The target is a DUF1292 domain-containing protein: MTEGHLRILGFEKETDESDESNPFYYYILDVTPGLSFITQPSDEVENGEWTVEMFEVAEIKIKDFKELSTLLEILNKNKDE

Our starting binder is an antibody Fv: VH: QVQLVQSGAEVKKPGSSVKVSCKASGGTSTSIRISWVRQAPGQGLEWMGWINISRGMINYAQKFQGRVIITADESSNTAYMELNSLKSEDTAVYYCAKRSLYSNRLVDSHPVFVLGIWGQGTMVTVSS VL: DIVLTQTPLSLPVSLGDQASISCRSSQSLLHSDGNSYLHWYLQKPGQSPKLLIYKASNRLSGVPDRFSGSGSGTDFTLKISRVEAEDLGVYFCSQWLGGQTVTFGAGTKLELK

Co-folded model of the target and the binder:
């Protein structure tokens, strides 16, 4: 998926500041206090193709915009507020 | 770089309320999560809760549930912490701190949440 | 809740000494990626806390190499090979595993004898 897709879904940039000489950013979306989605680092993106992972659950990888959009709709509909 | 600037020191009477502000400015991040952390004189750090400014999502520390109200104004990139029913033991420096994502990419590690950027602190004194 | 226990609470030193500070977690901080999600902060007198080390052993840019972090799972150590005056203050370990709650150790005050 593209950066445009991520922004449509409500993802926001956060810059990694661990090395000021080589800054990069992630896209992150907080769905609940304990459930966030995050991308690979911006400088590891190939051909503009972003992959989304569940934060601290790297085994879950989503590349398809429609799949992620559907998942987020299900999660947002069923989460406690 | 994002910078956090807090409102000035306050002197309060027991039973009153205080509202401390934390303005985020600068930097390239649009995801801004602010934690409130207090430190009583000579004591350690107590996390009070956090807010995601753009989403209004909040998580309170159990100890402070029902006494603290954390809010934000997205248009000014400002978070607020209001503490009610003040007691002398609420005398402390109140810090705001921003979530940062840090990783060690040499070893293919995943990023972690840390409190990477801190405001200057706001002294709140509760005395008769 | 994850409880972090620091020892000692006070560590008097002379300049040039080696210093060692321990942090013990009530639950494992080991993540499936093989790293432990334990962080170290320094609060110098009159200042806000500053992050020194993340994920047990990773120094932030600008942190001197005399600081080293080690440990895994539940037991962690911060070492300073040769203490300098600028290293004096209170050291806190911290965790934010799962992204929900943040906890801090009680702190270790590094001070001159």
């Amino acid at each position: 998926m593209t950066e445009g897709h991520l922004r449509i879904l409500g993802f926001e940039k956060e810059t990694d500041e661990s090395d000021e000489s080589n800054p990069f950013y992630y896209y992150i979306l907080d769905v609940t206090p304990g459930l966030s989605f995050i991308t690979q680092p911006s400088d590891e993106v190939e051909n503009g193709e972003w992959t989304v992972e569940m934060f601290e659950v790297a085994e879950i990888k989503i590349k398809d915009f429609k799949e992620l959009s559907t998942l987020l709709e299900i999660l947002n509909k069923n989460k406690d507020e | 770089q994002v910078q956090l600037v807090q409102s000035g020191a306050e002197v309060k009477k027991p039973g009153s309320s205080v509202k401390v502000s934390c303005k985020a400015s600068g930097g390239t991040s649009t995801s801004i999560r602010i934690s409130w952390v207090r430190q009583a004189p000579g004591q350690g750090l107590e996390w009070m809760g956090w807010i995601n400014i753009s989403r209004g999502m909040i998580n309170y520390a159990q100890k402070f549930q029902g006494r603290v109200i954390i809010t934000a104004d997205e248009s000014s990139n400002t978070a607020y912490m209001e503490l009610n029913s003040l007691k002398s033991e609420d005398t402390a420096v109140y810090y705001c701190a921003k979530r940062s994502l840090y990783s060690n990419r040499l070893v293919d590690s995943h990023p972690v949440f840390v409190l990477g950027i801190w405001g200057q602190g706001t002294m709140v004194t509760v005395s008769s | 809740d994850i409880v972090l226990t620091q020892t000692p609470l006070s560590l008097p030193v002379s300049l040039g000494d080696q210093a060692s500070i321990s942090c013990r977690s009530s639950q494992s901080l080991l993540h499936s990626d093989g790293n432990s999600y334990l962080h170290w902060y320094l609060q110098k007198p009159g200042q806000s806390p500053k992050l020194l080390i993340y994920k047990a052993s990773n120094r932030l840019s600008g942190v001197p190499d005399r600081f080293s972090g080690s440990g895994s799972g539940t037991d962690f150590t911060l070492k300073i090979s040769r203490v300098e005056a600028e290293d004096l203050g209170v050291y806190f370990c911290s965790q934010w595993l799962g992204g929900q709650t943040v906890t801090f150790g009680a702190g270790t005050k590094l001070e001159l004898k």

The site is an acidic surface of strands and loops, including Glu12, Glu14, Asp30 and Glu56, with hydrophobic footholds at Tyr26, Pro33 and Phe55. Binder residues carry HC or LC, for heavy or light chain, and unprefixed residues are the target's. Numbering runs sequentially along each chain. Every structure and binding change here is a computational prediction, not an observation.

## Variant 1

Under HC p.Leu101Tyr + HC p.Pro111Leu + LC p.Tyr54Thr, predicted affinity goes down. In CDR-H3, HC Tyr101 trades Glu14 for Phe55, and HC Leu111 reaches beyond Tyr26 to Phe24 and Pro41. The LC framework mutation removes a faint touch on Ser18. HC Ser103 loses its hydrogen bond to Tyr26, perhaps through crowding.

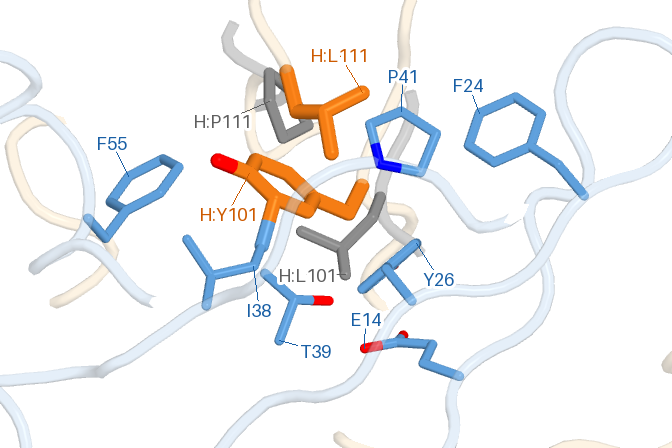
HC p.Leu101Tyr + HC p.Pro111Leu near Tyr26 and Phe55, with old side chains gray, new ones orange and target residues blue. Here and below, any dashes link polar atoms that lie close in one sampled model; a bond that most other predictions lack is treated as absent in the text.

## Variant 2

Versus the best design so far, HC p.Asn52Lys + HC p.Asp108Gly + HC p.His110Arg is predicted to bind worse. HC Lys52 in CDR-H2 forms salt bridges with Glu12 and Asp30, and HC Arg110 in CDR-H3 with Glu53. HC position 108 makes no steady contact either way. However, LC His31, LC Tyr37 and LC Gly98 lose contacts with Glu56, which may outweigh those gains.

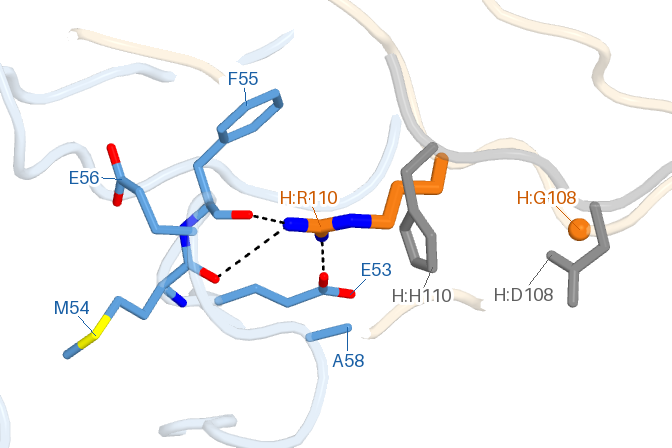
HC p.Asp108Gly + HC p.His110Arg near Glu53 and Phe55.

## Variant 3

Here we examine LC p.Gly99Gln + LC p.Gln100Glu, and modelled binding is diminished. In CDR-L3, LC Gln99 gains Ser36 and Phe55, while LC Glu100 keeps Pro33 and Gly34. The contacts don't explain the loss, though extra negative charge may suit this acidic surface poorly.

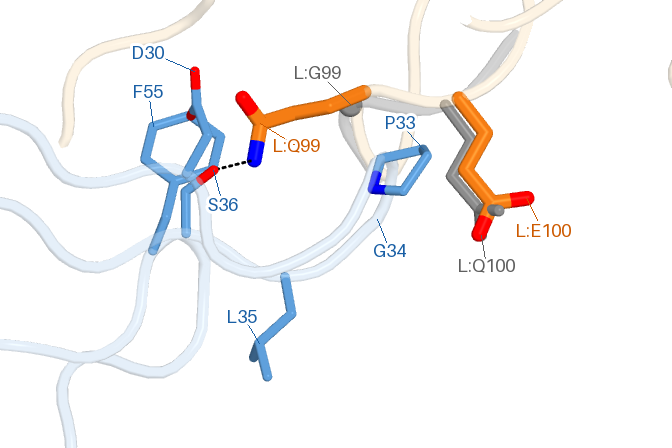
LC p.Gly99Gln + LC p.Gln100Glu near Pro33, Gly34 and Ser36.

## Variant 4

With HC p.Ser29Arg + HC p.Ser100Thr + LC p.Gly99Ser, the binder is predicted to be looser. HC Thr100 and LC Ser99 add packing on Glu17 and Gly34, respectively. But in CDR-H1, HC Arg29 drops serine's hydrogen bond to Thr15, and its neighbours lose bonds to Thr15 and Lys13, suggesting the loop is pulling away.

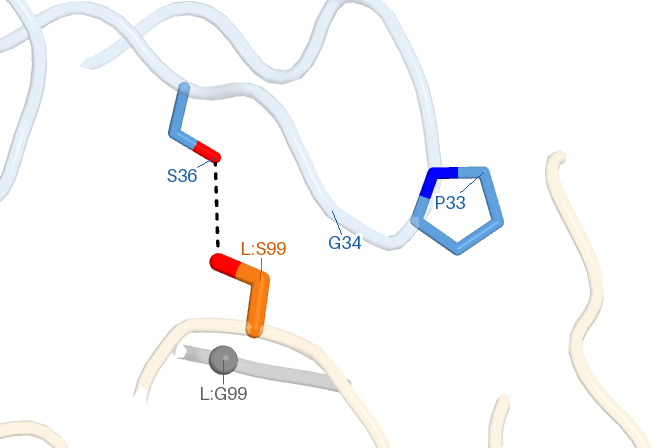
LC p.Gly99Ser near Pro33 and Gly34.

## Variant 5

The binder carrying HC p.Ser31Lys + HC p.Met57Trp shows a large loss of predicted affinity. HC Lys31 stays against Glu12, but CDR-H1 loses its backbone pairing with Lys13 and its bonds to Thr15. In CDR-H2, HC Trp57 gives up methionine's contact with Pro33. Either side chain may be too bulky.

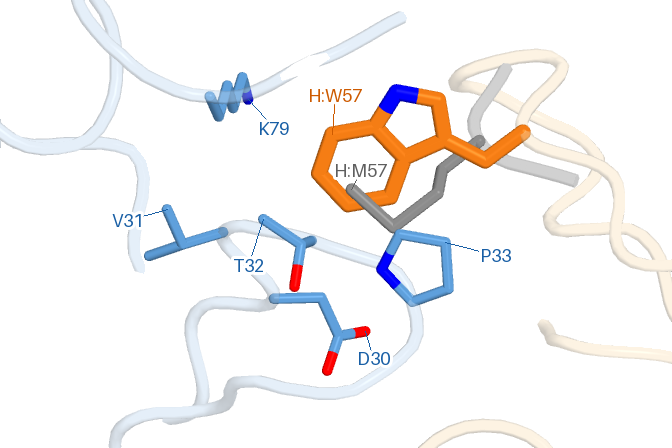
HC p.Met57Trp beside Asp30, Thr32 and Pro33.

## Variant 6

HC p.Asn52Arg + HC p.Tyr102Thr + HC p.Pro111Ala is predicted to be strongly detrimental. HC Arg52 replaces a hydrogen bond to Asp30 with salt bridges to Glu12 and Asp30, and HC Ala111 retains Tyr26. HC Thr102, in CDR-H3, loses the ring's packing on Glu17 and Ser18, a plausible cost.

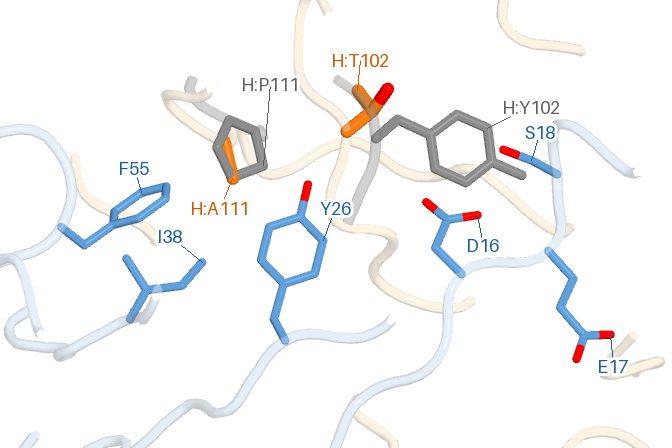
HC p.Tyr102Thr + HC p.Pro111Ala near Glu17, Ser18 and Tyr26.

## Variant 7

Under HC p.Ser29Val + LC p.Ser32Lys, computed affinity falls sharply. LC Lys32, in CDR-L1, gains a salt bridge with Glu59. Valine has no hydroxyl to offer Thr15, though, and CDR-H1 again loses its backbone pairing with Lys13, probably the greater effect.

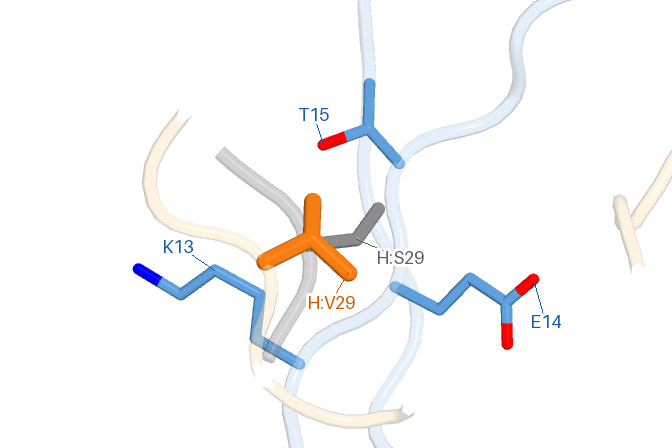
HC p.Ser29Val near Lys13 and Thr15.

## Variant 8

Against the best design so far, HC p.Ser29Thr + HC p.Arg99Tyr is expected to bind far worse. Threonine preserves the bond to Thr15. In CDR-H3, HC Tyr99 forfeits arginine's salt bridges to Glu14 and Asp30 and makes no steady contact, so it is the likelier cause.

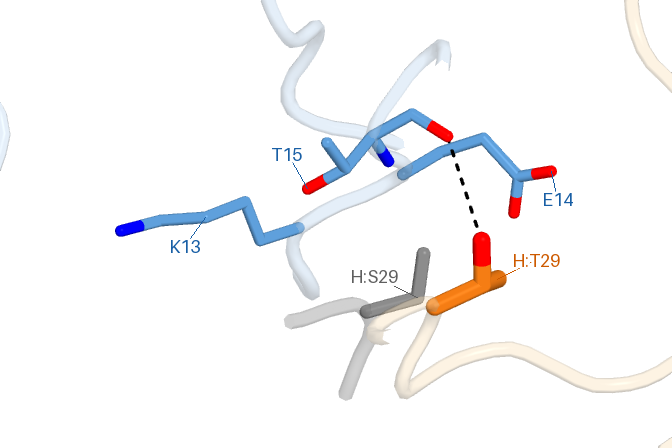
HC p.Ser29Thr beside Glu14 and Thr15.

## Variant 9

Next is HC p.Ser54Asn + LC p.His31Tyr, which diminishes predicted binding. HC Asn54, in CDR-H2, keeps serine's hydrogen bond to Glu12. LC Tyr31, in CDR-L1, still lies against Glu56 but loses histidine's bond to its backbone. LC Ser32 picks up such a bond, so the explanation is unclear.

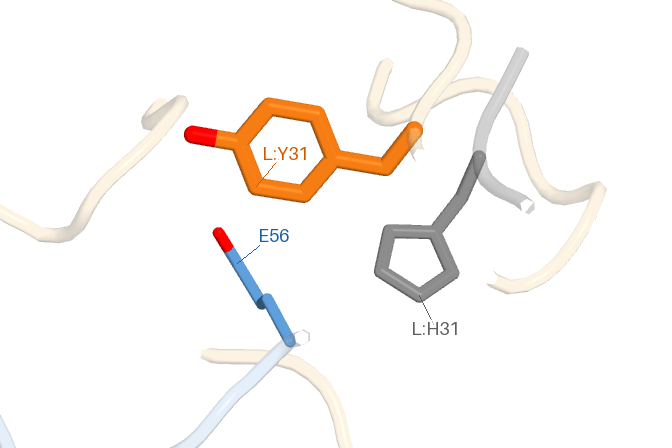
LC p.His31Tyr beside Glu56.

## Variant 10

With HC p.Leu101Gln + LC p.Gln100Arg, we expect a much looser binder. HC Gln101 hydrogen-bonds to Glu14 and meets Ile28, but abandons leucine's packing on Tyr26 and Ile38. LC Arg100 keeps the same contacts as before. A polar amide may be a poor match for the hydrophobic patch.

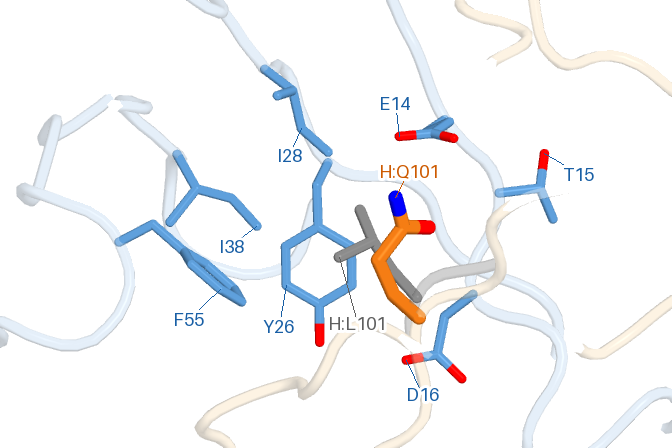
HC p.Leu101Gln among Glu14, Tyr26 and Ile28.

## Variant 11

The binder carrying HC p.Tyr102Met + LC p.Gly99Arg loses predicted affinity. HC Met102 keeps Glu17 but not Ser18, and neighbouring HC Ser103 loses its bond to Tyr26. LC Arg99 gains a hydrogen bond to the Gly34 backbone, apparently too little to compensate.

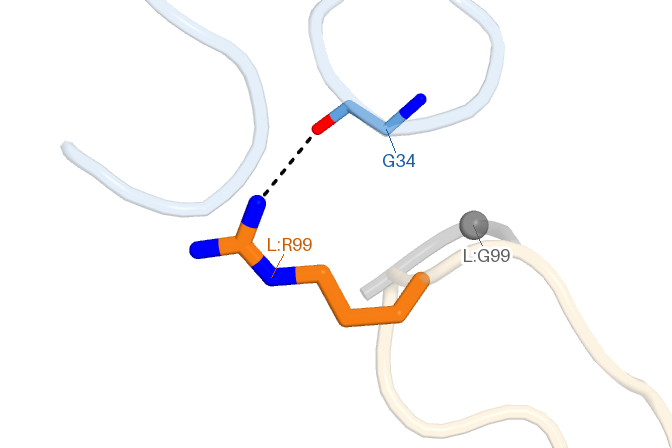
LC p.Gly99Arg beside Gly34.

## Variant 12

HC p.Ser29Gly + HC p.Lys98Tyr + HC p.Ser100Thr is modelled as very harmful to binding. HC Thr100 again rests on Glu17, but with HC Gly29, CDR-H1 sheds bonds to Thr15 and Lys13. HC Tyr98, in CDR-H3, loses lysine's salt bridge to Glu14. Both losses could matter.

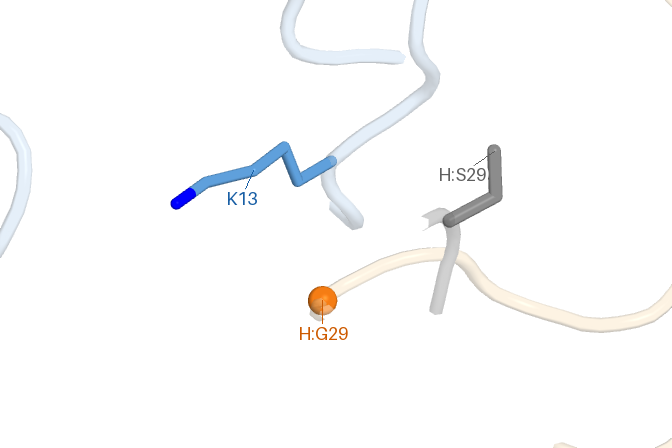
HC p.Ser29Gly near Lys13, with the old binder laid onto the new pose.

## Variant 13

Under HC p.Ser31Thr + HC p.Pro111Leu, predicted affinity drops. HC Thr31 keeps the Lys13 pairing and adds a hydrogen bond to Glu12, while HC Leu111 adds Ile38. Only the packing of HC Arg55 on Gly10 is lost, so contacts explain little. Proline may help shape CDR-H3.

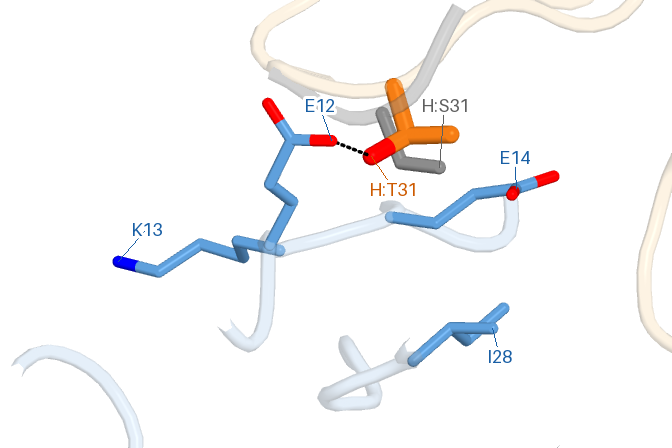
HC p.Ser31Thr beside Glu12 and Lys13.

## Variant 14

Versus the best design so far, HC p.Ser31Ala + HC p.Arg33His is predicted to bind better. Both sit in CDR-H1. HC Ala31 preserves the Glu12 packing and Lys13 backbone pairing, neither of which needs a hydroxyl. HC His33 gives up arginine's salt bridge and only grazes Asp30. The contacts don't account for the gain, but both mutations carry forward.

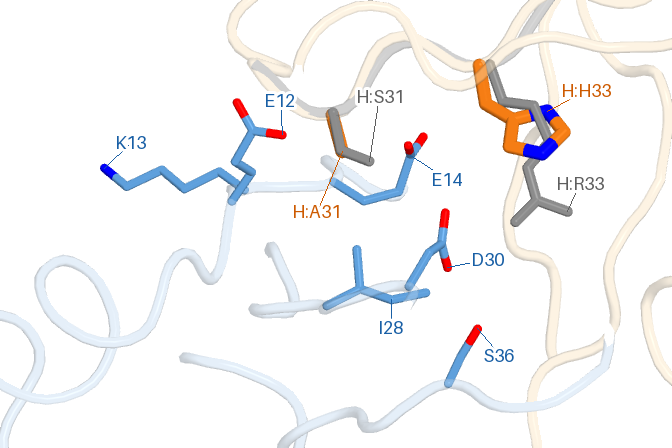
HC p.Ser31Ala + HC p.Arg33His near Glu12, Lys13 and Asp30.

## Variant 15

Here we examine HC p.Ser29Asp + HC p.Met57Leu + HC p.Ser103Thr, and modelled binding is enhanced. HC Asp29 bonds to both the backbone and side chain of Thr15, despite the like charge of nearby Glu14. HC Leu57 keeps Asp30, Thr32 and Pro33, releasing Val31. In CDR-H3, HC Thr103 retains Tyr26 and adds bonds to Asp16 and Ser18. The richer hydrogen bonding may explain the gain, and all three mutations carry forward.

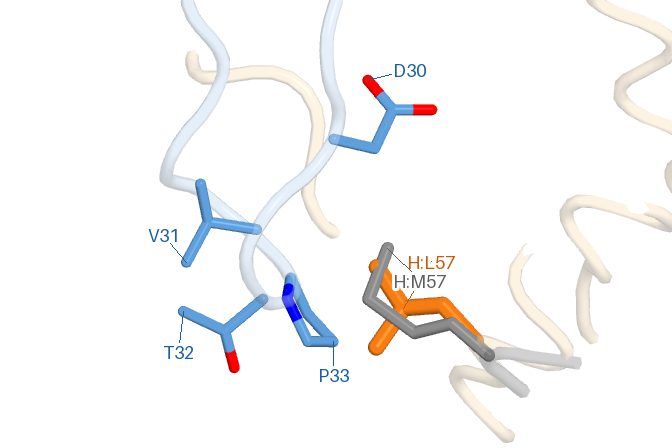
HC p.Met57Leu beside Asp30, Thr32 and Pro33.

## Variant 16

With HC p.Asn52His + HC p.Ser100Tyr + HC p.Pro111Gly, the binder is expected to be looser than our new best. HC His52 bonds to Glu12 as well as Asp30, while HC Tyr100 only brushes the target. HC Gly111 leaves Tyr26, HC Arg99 loses its Glu14 salt bridge, and CDR-H2 loses packing on Pro33. Together these probably outweigh the gains.

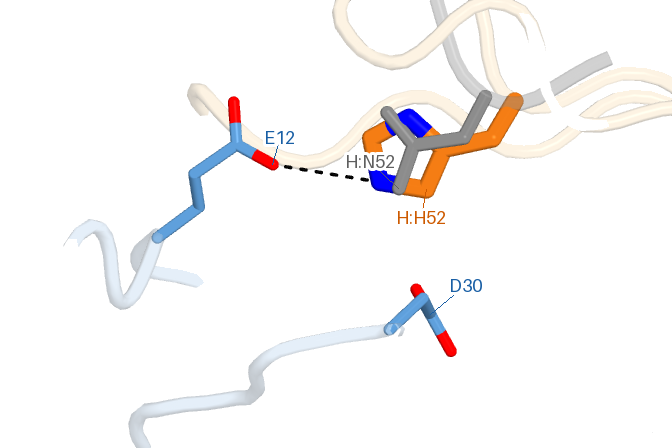
HC p.Asn52His beside Glu12 and Asp30.

## Variant 17

The binder carrying HC p.Arg99His + HC p.Pro111Phe + HC p.Phe113Ile shows a steep fall in predicted affinity. All three lie in CDR-H3. HC Phe111 spreads onto Phe24, Ile38 and Pro41, while HC Ile113 keeps Phe55 but loses Ile28. HC His99 loses both salt bridges, echoing variant 8 and suggesting that arginine matters here.

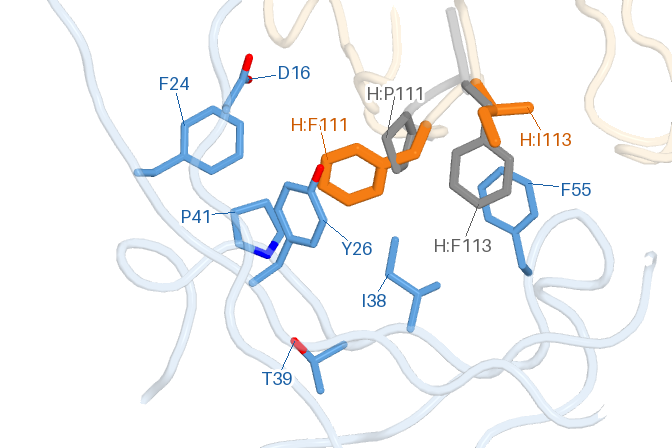
HC p.Pro111Phe + HC p.Phe113Ile near Phe24, Tyr26 and Phe55.

## Variant 18

HC p.Asn59Asp + LC p.Tyr54Gly + LC p.Gly99Asp is predicted to be detrimental. HC Asp59, in CDR-H2, still rests on Pro33, but HC Leu57 loses that contact, and LC Gly54 no longer brushes Ser18. LC Asp99 puts a negative charge near Asp30, where repulsion is plausible.

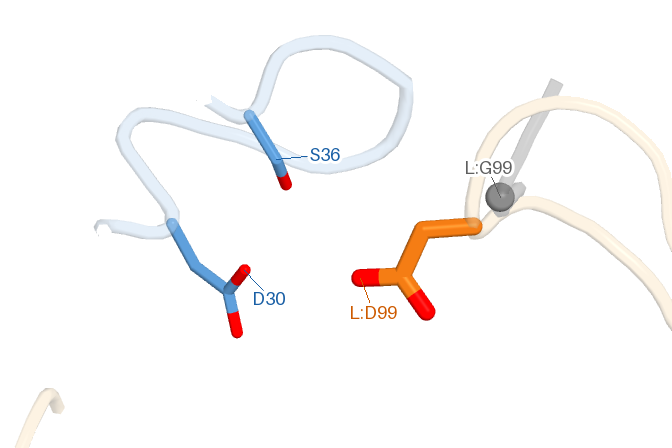
LC p.Gly99Asp near Asp30 and Ser36.

## What this target wants

The best design overall is variant 15, carrying HC p.Ser29Asp + HC p.Ser31Ala + HC p.Arg33His + HC p.Met57Leu + HC p.Ser103Thr. It is predicted to bind better than the start, with a confidently modelled interface.

Its sequence is: VH: QVQLVQSGAEVKKPGSSVKVSCKASGGTDTAIHISWVRQAPGQGLEWMGWINISRGLINYAQKFQGRVIITADESSNTAYMELNSLKSEDTAVYYCAKRSLYTNRLVDSHPVFVLGIWGQGTMVTVSS VL: DIVLTQTPLSLPVSLGDQASISCRSSQSLLHSDGNSYLHWYLQKPGQSPKLLIYKASNRLSGVPDRFSGSGSGTDFTLKISRVEAEDLGVYFCSQWLGGQTVTFGAGTKLELK

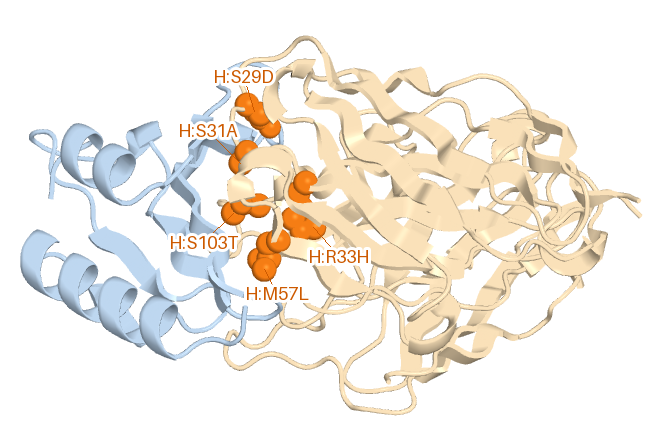
The final complex, with the target pale blue, the binder pale orange and side chains that differ from the start as orange spheres.

Mutations always came in groups, so preferences at single positions are inferences. The predictions favor a CDR-H1 paired with the Lys13 backbone, with a compact hydrogen-bonding side chain at HC 29 for Thr15 and a small one at HC 31. They favor HC Lys98 and HC Arg99 against Glu14, the arginine also reaching Asp30, and HC Thr103 bonding to Asp16 and Tyr26. HC Arg105, never varied, pairs with Asp43 and Glu44.

For packing, they favor HC Leu101 and HC Pro111 on Tyr26, HC Phe113 on Ile28 and Phe55, and HC Leu57 on Pro33. HC Asn52 holds Asp30, and LC His31, LC Tyr37 and LC Gly98 hold Glu56.

The predictions argue against loosening CDR-H1, adding bulk around Tyr26 or putting acids in CDR-L3. Nor do they reward positive charge for its own sake: acidic as this target is, every variant that added lysine or arginine is predicted to bind worse.